# Nanobody substitutions against a RelE/ParE family toxin

The target is a bacterial type II toxin-antitoxin system RelE/ParE family toxin: MPSSFRMSAKAVEDLKLIGLFMLQRWGRDQRNTYLHKLDESFHLLSEQPFSGAVCDDIRRGYRVYHVGRHLIFYRLVASRVEIIRILHERMNVEGQMGDSKGR

The starting nanobody, numbered sequentially like the target, is: QVQLVETGGGSVQAGDSLTLSCAASERTSNFFAMGWYRQVPGKEREPVAALYGFISYTNYADSVEGRFTISRDNAKNTMYLRMSSLKPEDTAVYYCAAEEDLDYSSEFTYWGQGTQVTVSS

The two are predicted to dock like this:
């Protein structure tokens, strides 16, 4: 069965880096708990795709959902949620999105 | 060192089903990600399917979505690729791959030796 949402390659990389940071800083149990929280949010968004705030000022058509210390940036493509990036709430979001010219 | 061994390849007719297995020498619950890749001679290895063990996410190449199913049985330390409605263009060598939690790189770290799948018209 295909997943109810998709993740971009950069979002998968973001998730890996978050997991590594959590593992190194607080250990396996805390990493697993936090990744589970992110997973619950991905599924929530797949069922309720308008839960995140519109953030057209960053990228047209994107929405953002805050979970823990991270922002989930996503969009809808053919009614399926696509997770674009998972960025720490204190990061420079425009610099991290990879296309700061509004595409 | 993690070792991955593919089995289940073979020759089948178009429309048939085939299930590949990837046995791991270590607990599959320890992998951040596992996946299947395939390679046709003269072409680059391409991703087929992946699963991410700490979240409930699977990903498929567009050409196989709806026909192939990746799964994992942690009790047997084995990952599977169930391939249905096989087409001649699915003919390739299939590789399993894994990324360990502590070996954090941008690419899968461990690879199997590959198993041939041949689909005849």
């Amino acid at each position: 069965m295909p997943s109810s949402f998709r993740m971009s390659a950069k979002a998968v990389e973001d998730l890996k880096l978050i997991g590594l940071f959590m593992l190194q800083r607080w250990g396996r149990d805390q990493r697993n708990t936090y990744l589970h929280k992110l997973d619950e949010s991905f599924h929530l968004l797949s069922e309720q795709p308008f839960s995140g705030a519109v953030c057209d000022d960053i990228r047209r058509g994107y929405r953002v959902y805050h979970v823990g210390r991270h922002l989930i940036f996503y969009r809808l493509v053919a009614s399926r949620v696509e997770i674009i990036r998972i960025l720490h709430e204190r990061m420079n979001v425009e610099g991290q999105m990879g296309d700061s010219k509004g595409r | 060192q993690v070792q991955l061994v593919e089995t289940g390849g073979g020759s089948v007719q178009a429309g048939d089903s085939l299930t590949l297995s990837c046995a791991a020498s270590e607990r599959t619950s320890n992998f951040f990600a596992m996946g299947w890749y395939r390679q046709v001679p003269g072409k680059e290895r391409e991703p087929v399917a992946a699963l991410y063990g700490f979240i409930s996410y699977t990903n498929y190449a567009d050409s196989v979505e709806g026909r192939f199913t990746i799964s994992r049985d942690n009790a047997k330390n084995t990952m599977y690729l169930r391939m249905s409605s096989l087409k001649p263009e699915d003919t390739a060598v299939y590789y399993c791959a894994a990324e360990e939690d502590l070996d954090y790189s941008s690419e899968f770290t461990y690879w199997g030796q590959g198993t041939q799948v041949t689909v005849s018209s």

All complexes here are computer models, and all binding outcomes are predictions drawn from them, not measurements.

1. The nanobody's I55, in CDR2, lies against target L15, L35 and D39, while L102, in CDR3, touches target L23. What happens with I55Q and L102F? The pair is predicted to impair binding severely, leaving no reliable docking position. Polar glutamine may suit the leucines poorly, though the bulkier phenylalanine could also be responsible.

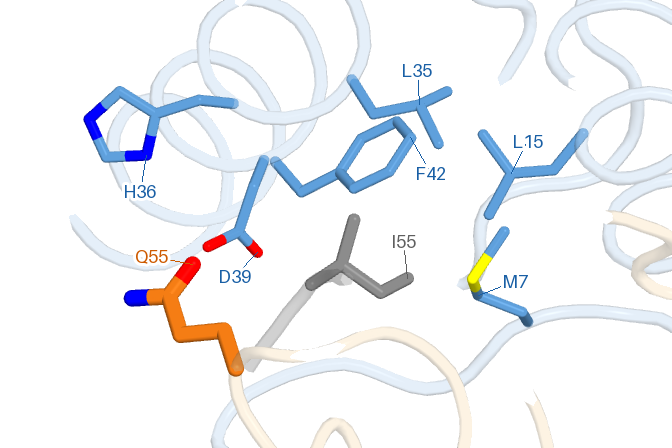
I55Q overlaid on the earlier pose near target L15, L35 and D39, with the old side chain gray, the new one orange and the target blue. These views use one predicted model apiece and draw its polar contacts as dashes; some don't hold up in repeat predictions, and the text doesn't count them.

2. Binder Y57, in CDR2, rests on target S3, F5, R6 and M7 and hydrogen-bonds to the M7 backbone. F32, in CDR1, touches target K16, and D101, in CDR3, forms a salt bridge with target R31. How do F32L, Y57N and D101E fare? They are expected to reduce affinity sharply, and the model cannot place the nanobody confidently. D101E keeps its charge, so the lost aromatic rings are likelier causes.

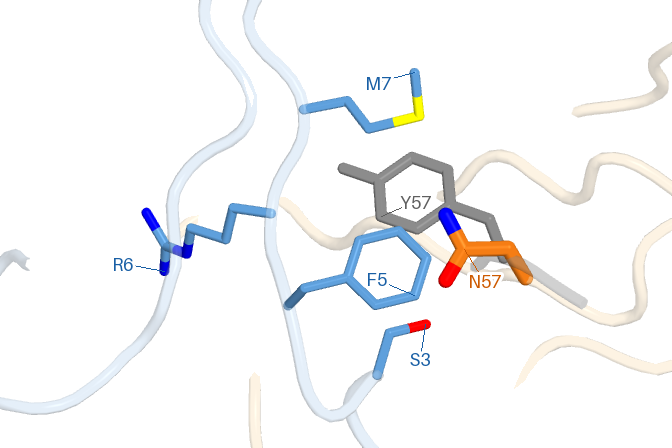
Y57N overlaid on the earlier pose beside target S3, F5, R6 and M7.

3. The nanobody's F54, in CDR2, contacts target R31, N32 and L35. What if F54Y accompanies Y57N, which alters the contact with target S3 through M7? Binding is again predicted to be greatly impaired, with no dependable pose. F54Y adds only a hydroxyl, so suspicion falls on asparagine, probably too short to cover that stretch.

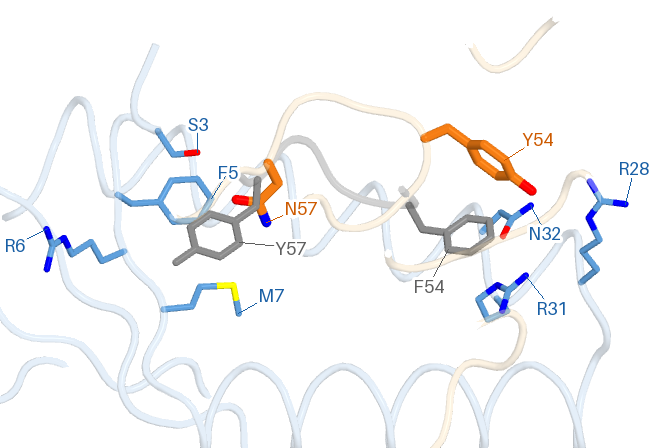
F54Y and Y57N overlaid on the earlier pose near target S3, F5, R6, M7, R31 and N32.

4. Binder T58, in CDR2, hydrogen-bonds to target S3 through both backbone and side chain. What comes of T58Q together with I55Y, at the position facing target L15 and L35? A large reduction in affinity is expected, and the docking is uncertain. Tyrosine may crowd the isoleucine's space, or glutamine may overreach S3.

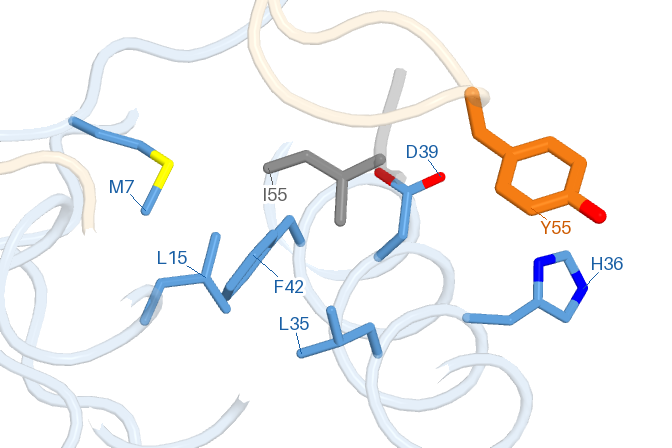
I55Y overlaid on the earlier pose near target L15, L35, D39 and F42.

5. In CDR3, D103 has no steady contact, while Y104 lies across target K16, L17 and L20. What do D103T and Y104T do? They are predicted to improve binding greatly, and this variant becomes the best design so far. T103 hydrogen-bonds to K16 through backbone and side chain, and T104 retains L20. The binder's E100 and S105 backbones also bond to K16, and its N30 bonds to target R28, although T58 loses its side-chain bond to S3. Together, the threonines may let the loop settle around the lysine.

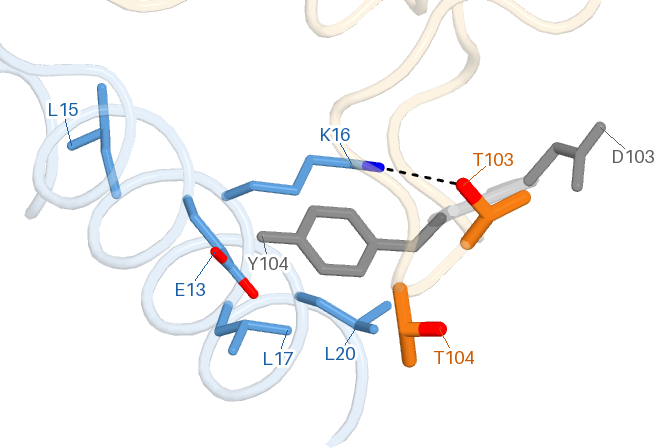
D103T and Y104T with target K16, L17 and L20.

6. With both threonines carried forward, how does the design respond to N30Q, at the CDR1 hydrogen bond to target R28, and Y57N, against target S3 through M7? The expected affinity drops steeply, and no trustworthy pose emerges. The new CDR3 contacts apparently cannot offset losing Y57, though N30Q may contribute.

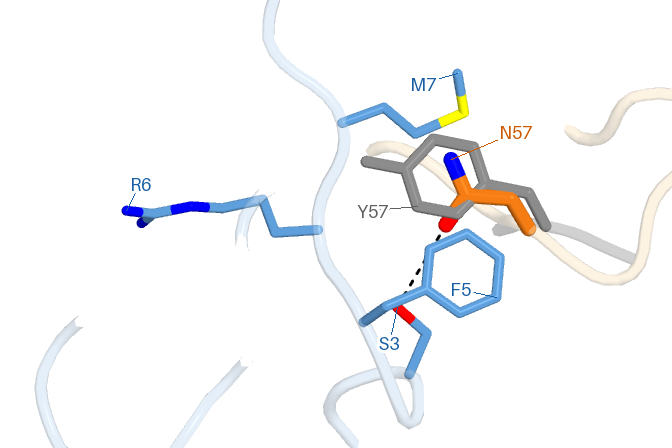
Y57N beside target S3, F5, R6 and M7.

7. Binder I55 now touches target L15, D39 and F42, its neighbor S56 hydrogen-bonds to D39 through backbone and side chain, and T104 contacts target L20. What follows from I55K, S56D and T104F? The combination is predicted to impair binding badly, leaving the placement unresolved. Lysine could in principle pair with D39, but it brings charge to a largely hydrophobic patch, while aspartate may repel D39.

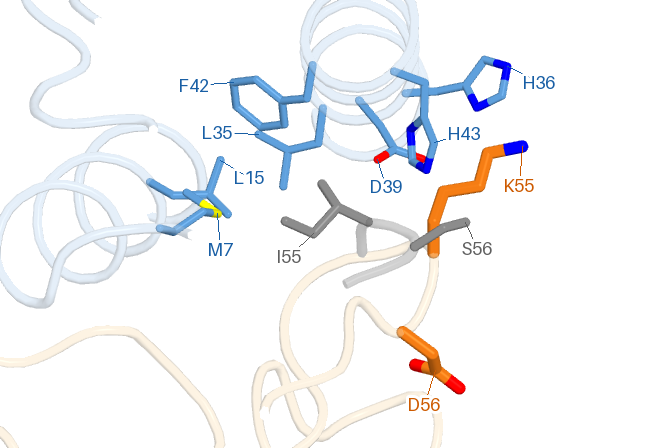
I55K and S56D overlaid on the earlier pose near target L15, D39, F42 and H43.

8. E107, in CDR3, has no lasting contact. What if E107T joins I55D, facing target L15, D39 and F42? This variant is expected to reduce affinity greatly and has no convincing pose. I55D is the likelier cause, since it trades hydrophobic packing for a negative charge beside D39.

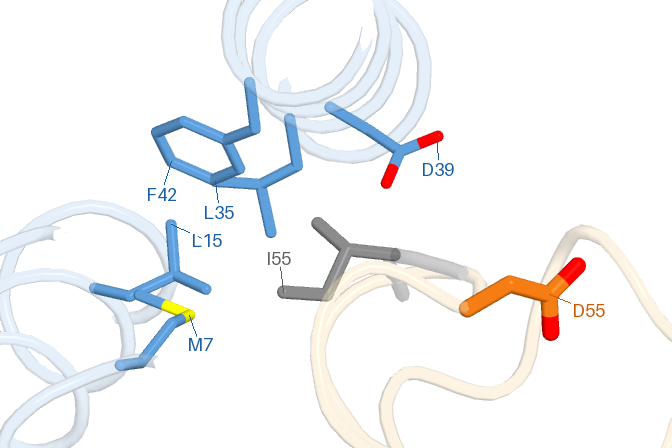
I55D near target L15, D39 and F42.

9. Binder F54 sits against target R31 and L35, and S56 bonds to target D39. What is the effect of enlarging both, with F54W and S56F? The prediction is heavily impaired binding, without a settled position. Either ring may be too big, and phenylalanine has no hydroxyl to offer D39.

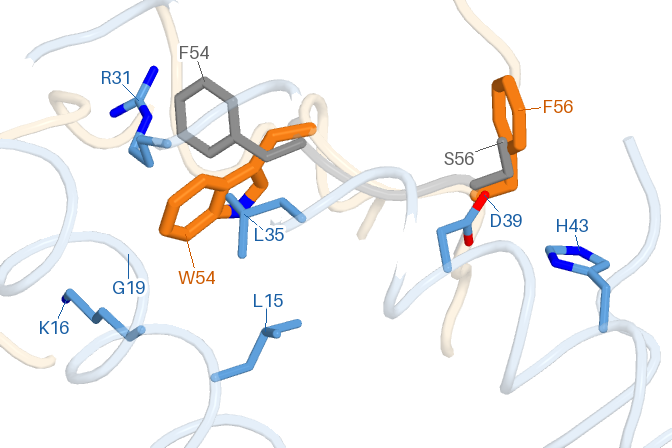
F54W and S56F near target R31, L35, D39 and H43.

10. The S105 backbone bonds to target K16, T104 touches target L20, and S56 holds target D39. Where do S56N, T104F and S105Q lead? They are expected to reduce affinity, though the complex still forms in the model. N56 keeps only the backbone bond to D39 and touches target H43. F104 contacts target E13, K16 and L17, while Q105 merely grazes K16. The binder's N30, L102 and T103 lose interactions with R28, L23 and K16, respectively, although T58 regains its bond to S3. The added packing seemingly cannot repay the lost hydrogen bonds.

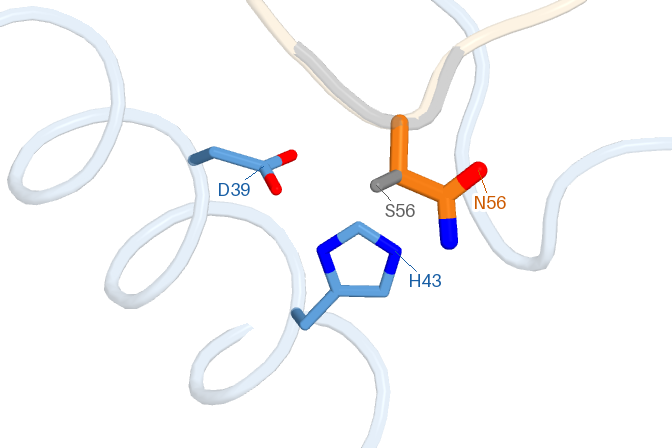
S56N with target D39 and H43.

11. What happens when S56G and Y57L alter the binder's contacts with target D39 and with S3 through M7? Binding is predicted to be far weaker, and the pose is unreliable. Glycine lacks serine's hydroxyl, and leucine, though hydrophobic, offers neither tyrosine's flat ring nor a side-chain hydrogen bond; either loss could matter.

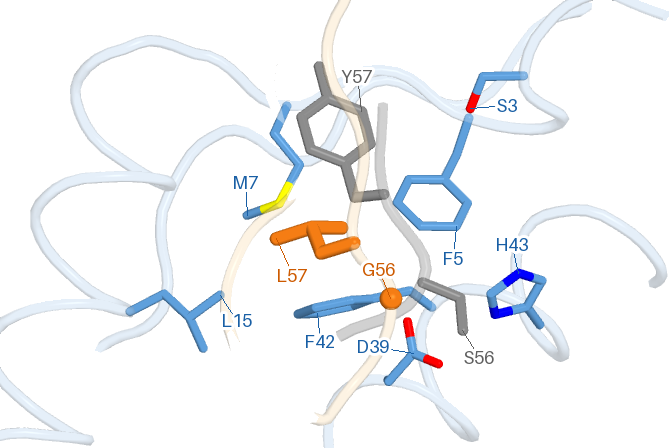
S56G and Y57L near target S3, F5, M7 and D39.

12. Binder S56 bonds to target D39, and L102 meets target L23. How do S56D and L102W compare with the best design so far? They are predicted to impair binding. D56 keeps the backbone bond and touches target H43 but loses the side-chain bond, while W102 only brushes target L20. The binder's N30, F32 and E100 also lose interactions with R28, L15 and K16, respectively. Charge repulsion at D39, or tryptophan displacing CDR3, could explain this.

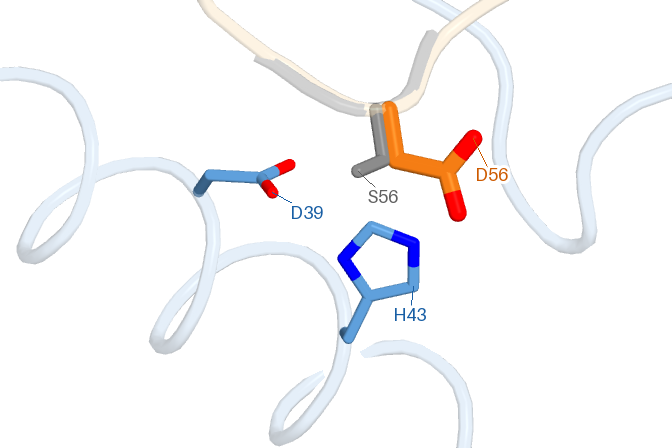
S56D with target D39 and H43.

13. What about Y57V, T104Q and S105Q, at positions touching target S3 through M7, L20 and K16, respectively? A major loss of affinity is expected, with no credible docking. Valine probably covers too little of tyrosine's site, and the glutamines may also disturb the loop around K16.

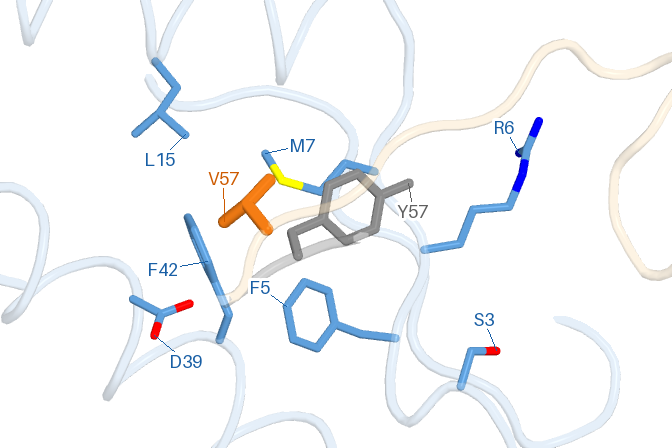
Y57V near target S3, F5, R6 and M7.

14. Binder N30 hydrogen-bonds to target R28, and Y57 spans target S3 through M7. What results from N30D with Y57V? The pair is predicted to impair binding strongly, and the nanobody's position remains uncertain. Aspartate could plausibly pair with arginine, which points toward the missing tyrosine, though neither substitution is tested alone.

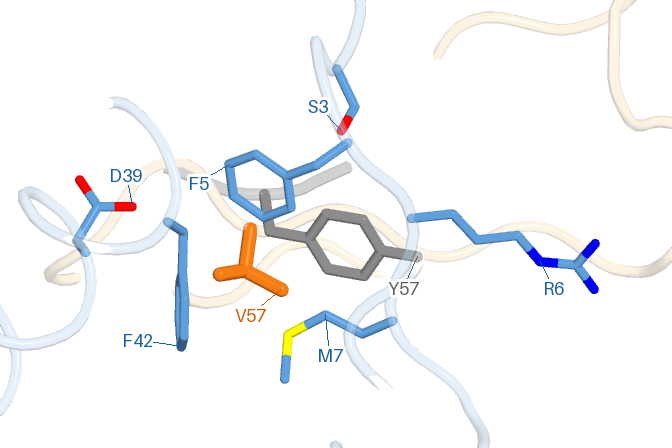
Y57V beside target S3, F5, R6 and M7.

15. In CDR3, the E100 backbone bonds to target K16, S106 skims target E13 and K16, and T109 has no steady contact. What do E100P, S106T and T109S bring? They are expected to enhance affinity, making this the best design so far. P100 keeps the backbone bond, T106 packs against target V12, E13 and K16, and S109 remains out of steady contact. Threonine's extra methyl may fill a gap, and proline may stiffen the loop.

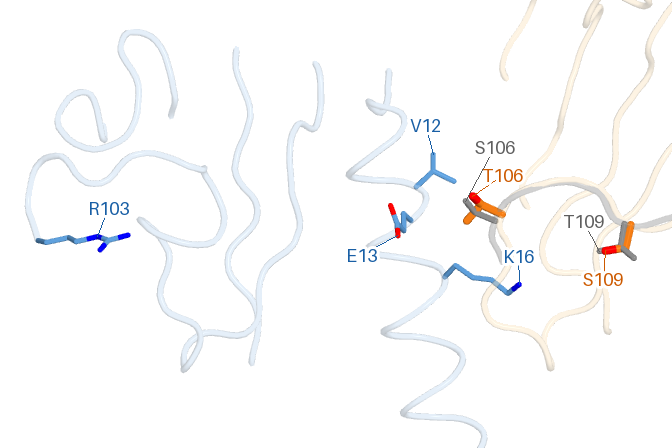
S106T and T109S with target V12, E13 and K16.

16. In that design, CDR3's E99 only grazes target K16, and L102 rests on target L23. What happens with E99D and L102T? Binding is predicted to improve, and both substitutions are kept. D99 forms a salt bridge with K16, while T102 only lightly touches target L20 and L23. The shorter acid may position its charge better, outweighing the lost leucine packing.

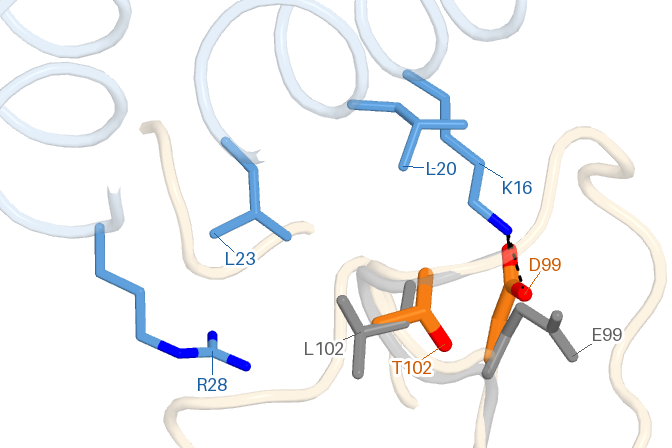
E99D and L102T with target K16, L20 and L23.

The best design overall carries E99D, E100P, L102T, D103T, Y104T, S106T and T109S, all in CDR3. It has a confidently modeled interface and is predicted to bind far better than the start: QVQLVETGGGSVQAGDSLTLSCAASERTSNFFAMGWYRQVPGKEREPVAALYGFISYTNYADSVEGRFTISRDNAKNTMYLRMSSLKPEDTAVYYCAADPDTTTSTEFSYWGQGTQVTVSS

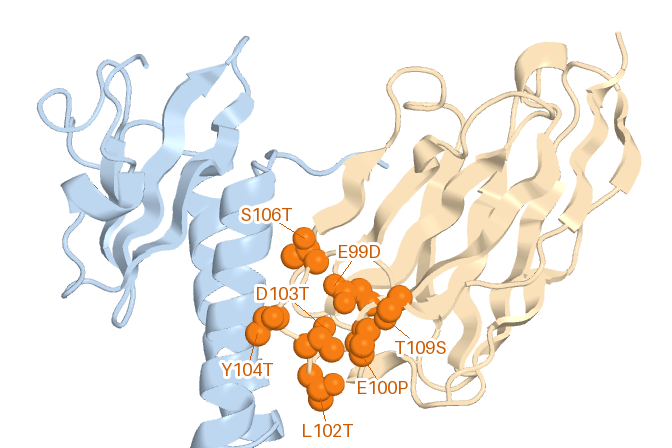
The final complex, with the target pale blue, the binder pale orange and the changed side chains as orange spheres.

The predictions favor keeping CDR2 intact: aromatic F54 against target R31 and L35, hydrophobic I55 against L15, D39 and F42, small S56 hydrogen-bonding to D39, and Y57 across S3 through M7. Every variant that changes one of these fares worse, although each also carries other substitutions. Around them, binder F32 and Y52 cover target V12, T58 bonds to M1 and S3, and framework Y60 and E65 contact P2, with E65 also pairing with R80.

In CDR3, the predictions favor compact residues gathered around target K16: aspartate at 99 for the salt bridge, backbone hydrogen bonds from 100, 103 and 105, and threonines at 103, 104 and 106 for polar contact and close packing. Binder D101 supplies a negative charge for target R28 and R31, and N30 also bonds to R28. They argue against polar, charged or oversized residues at 55, replacing the serine at 56 or the tyrosine at 57, and, less certainly, large aromatics at 102 and 104.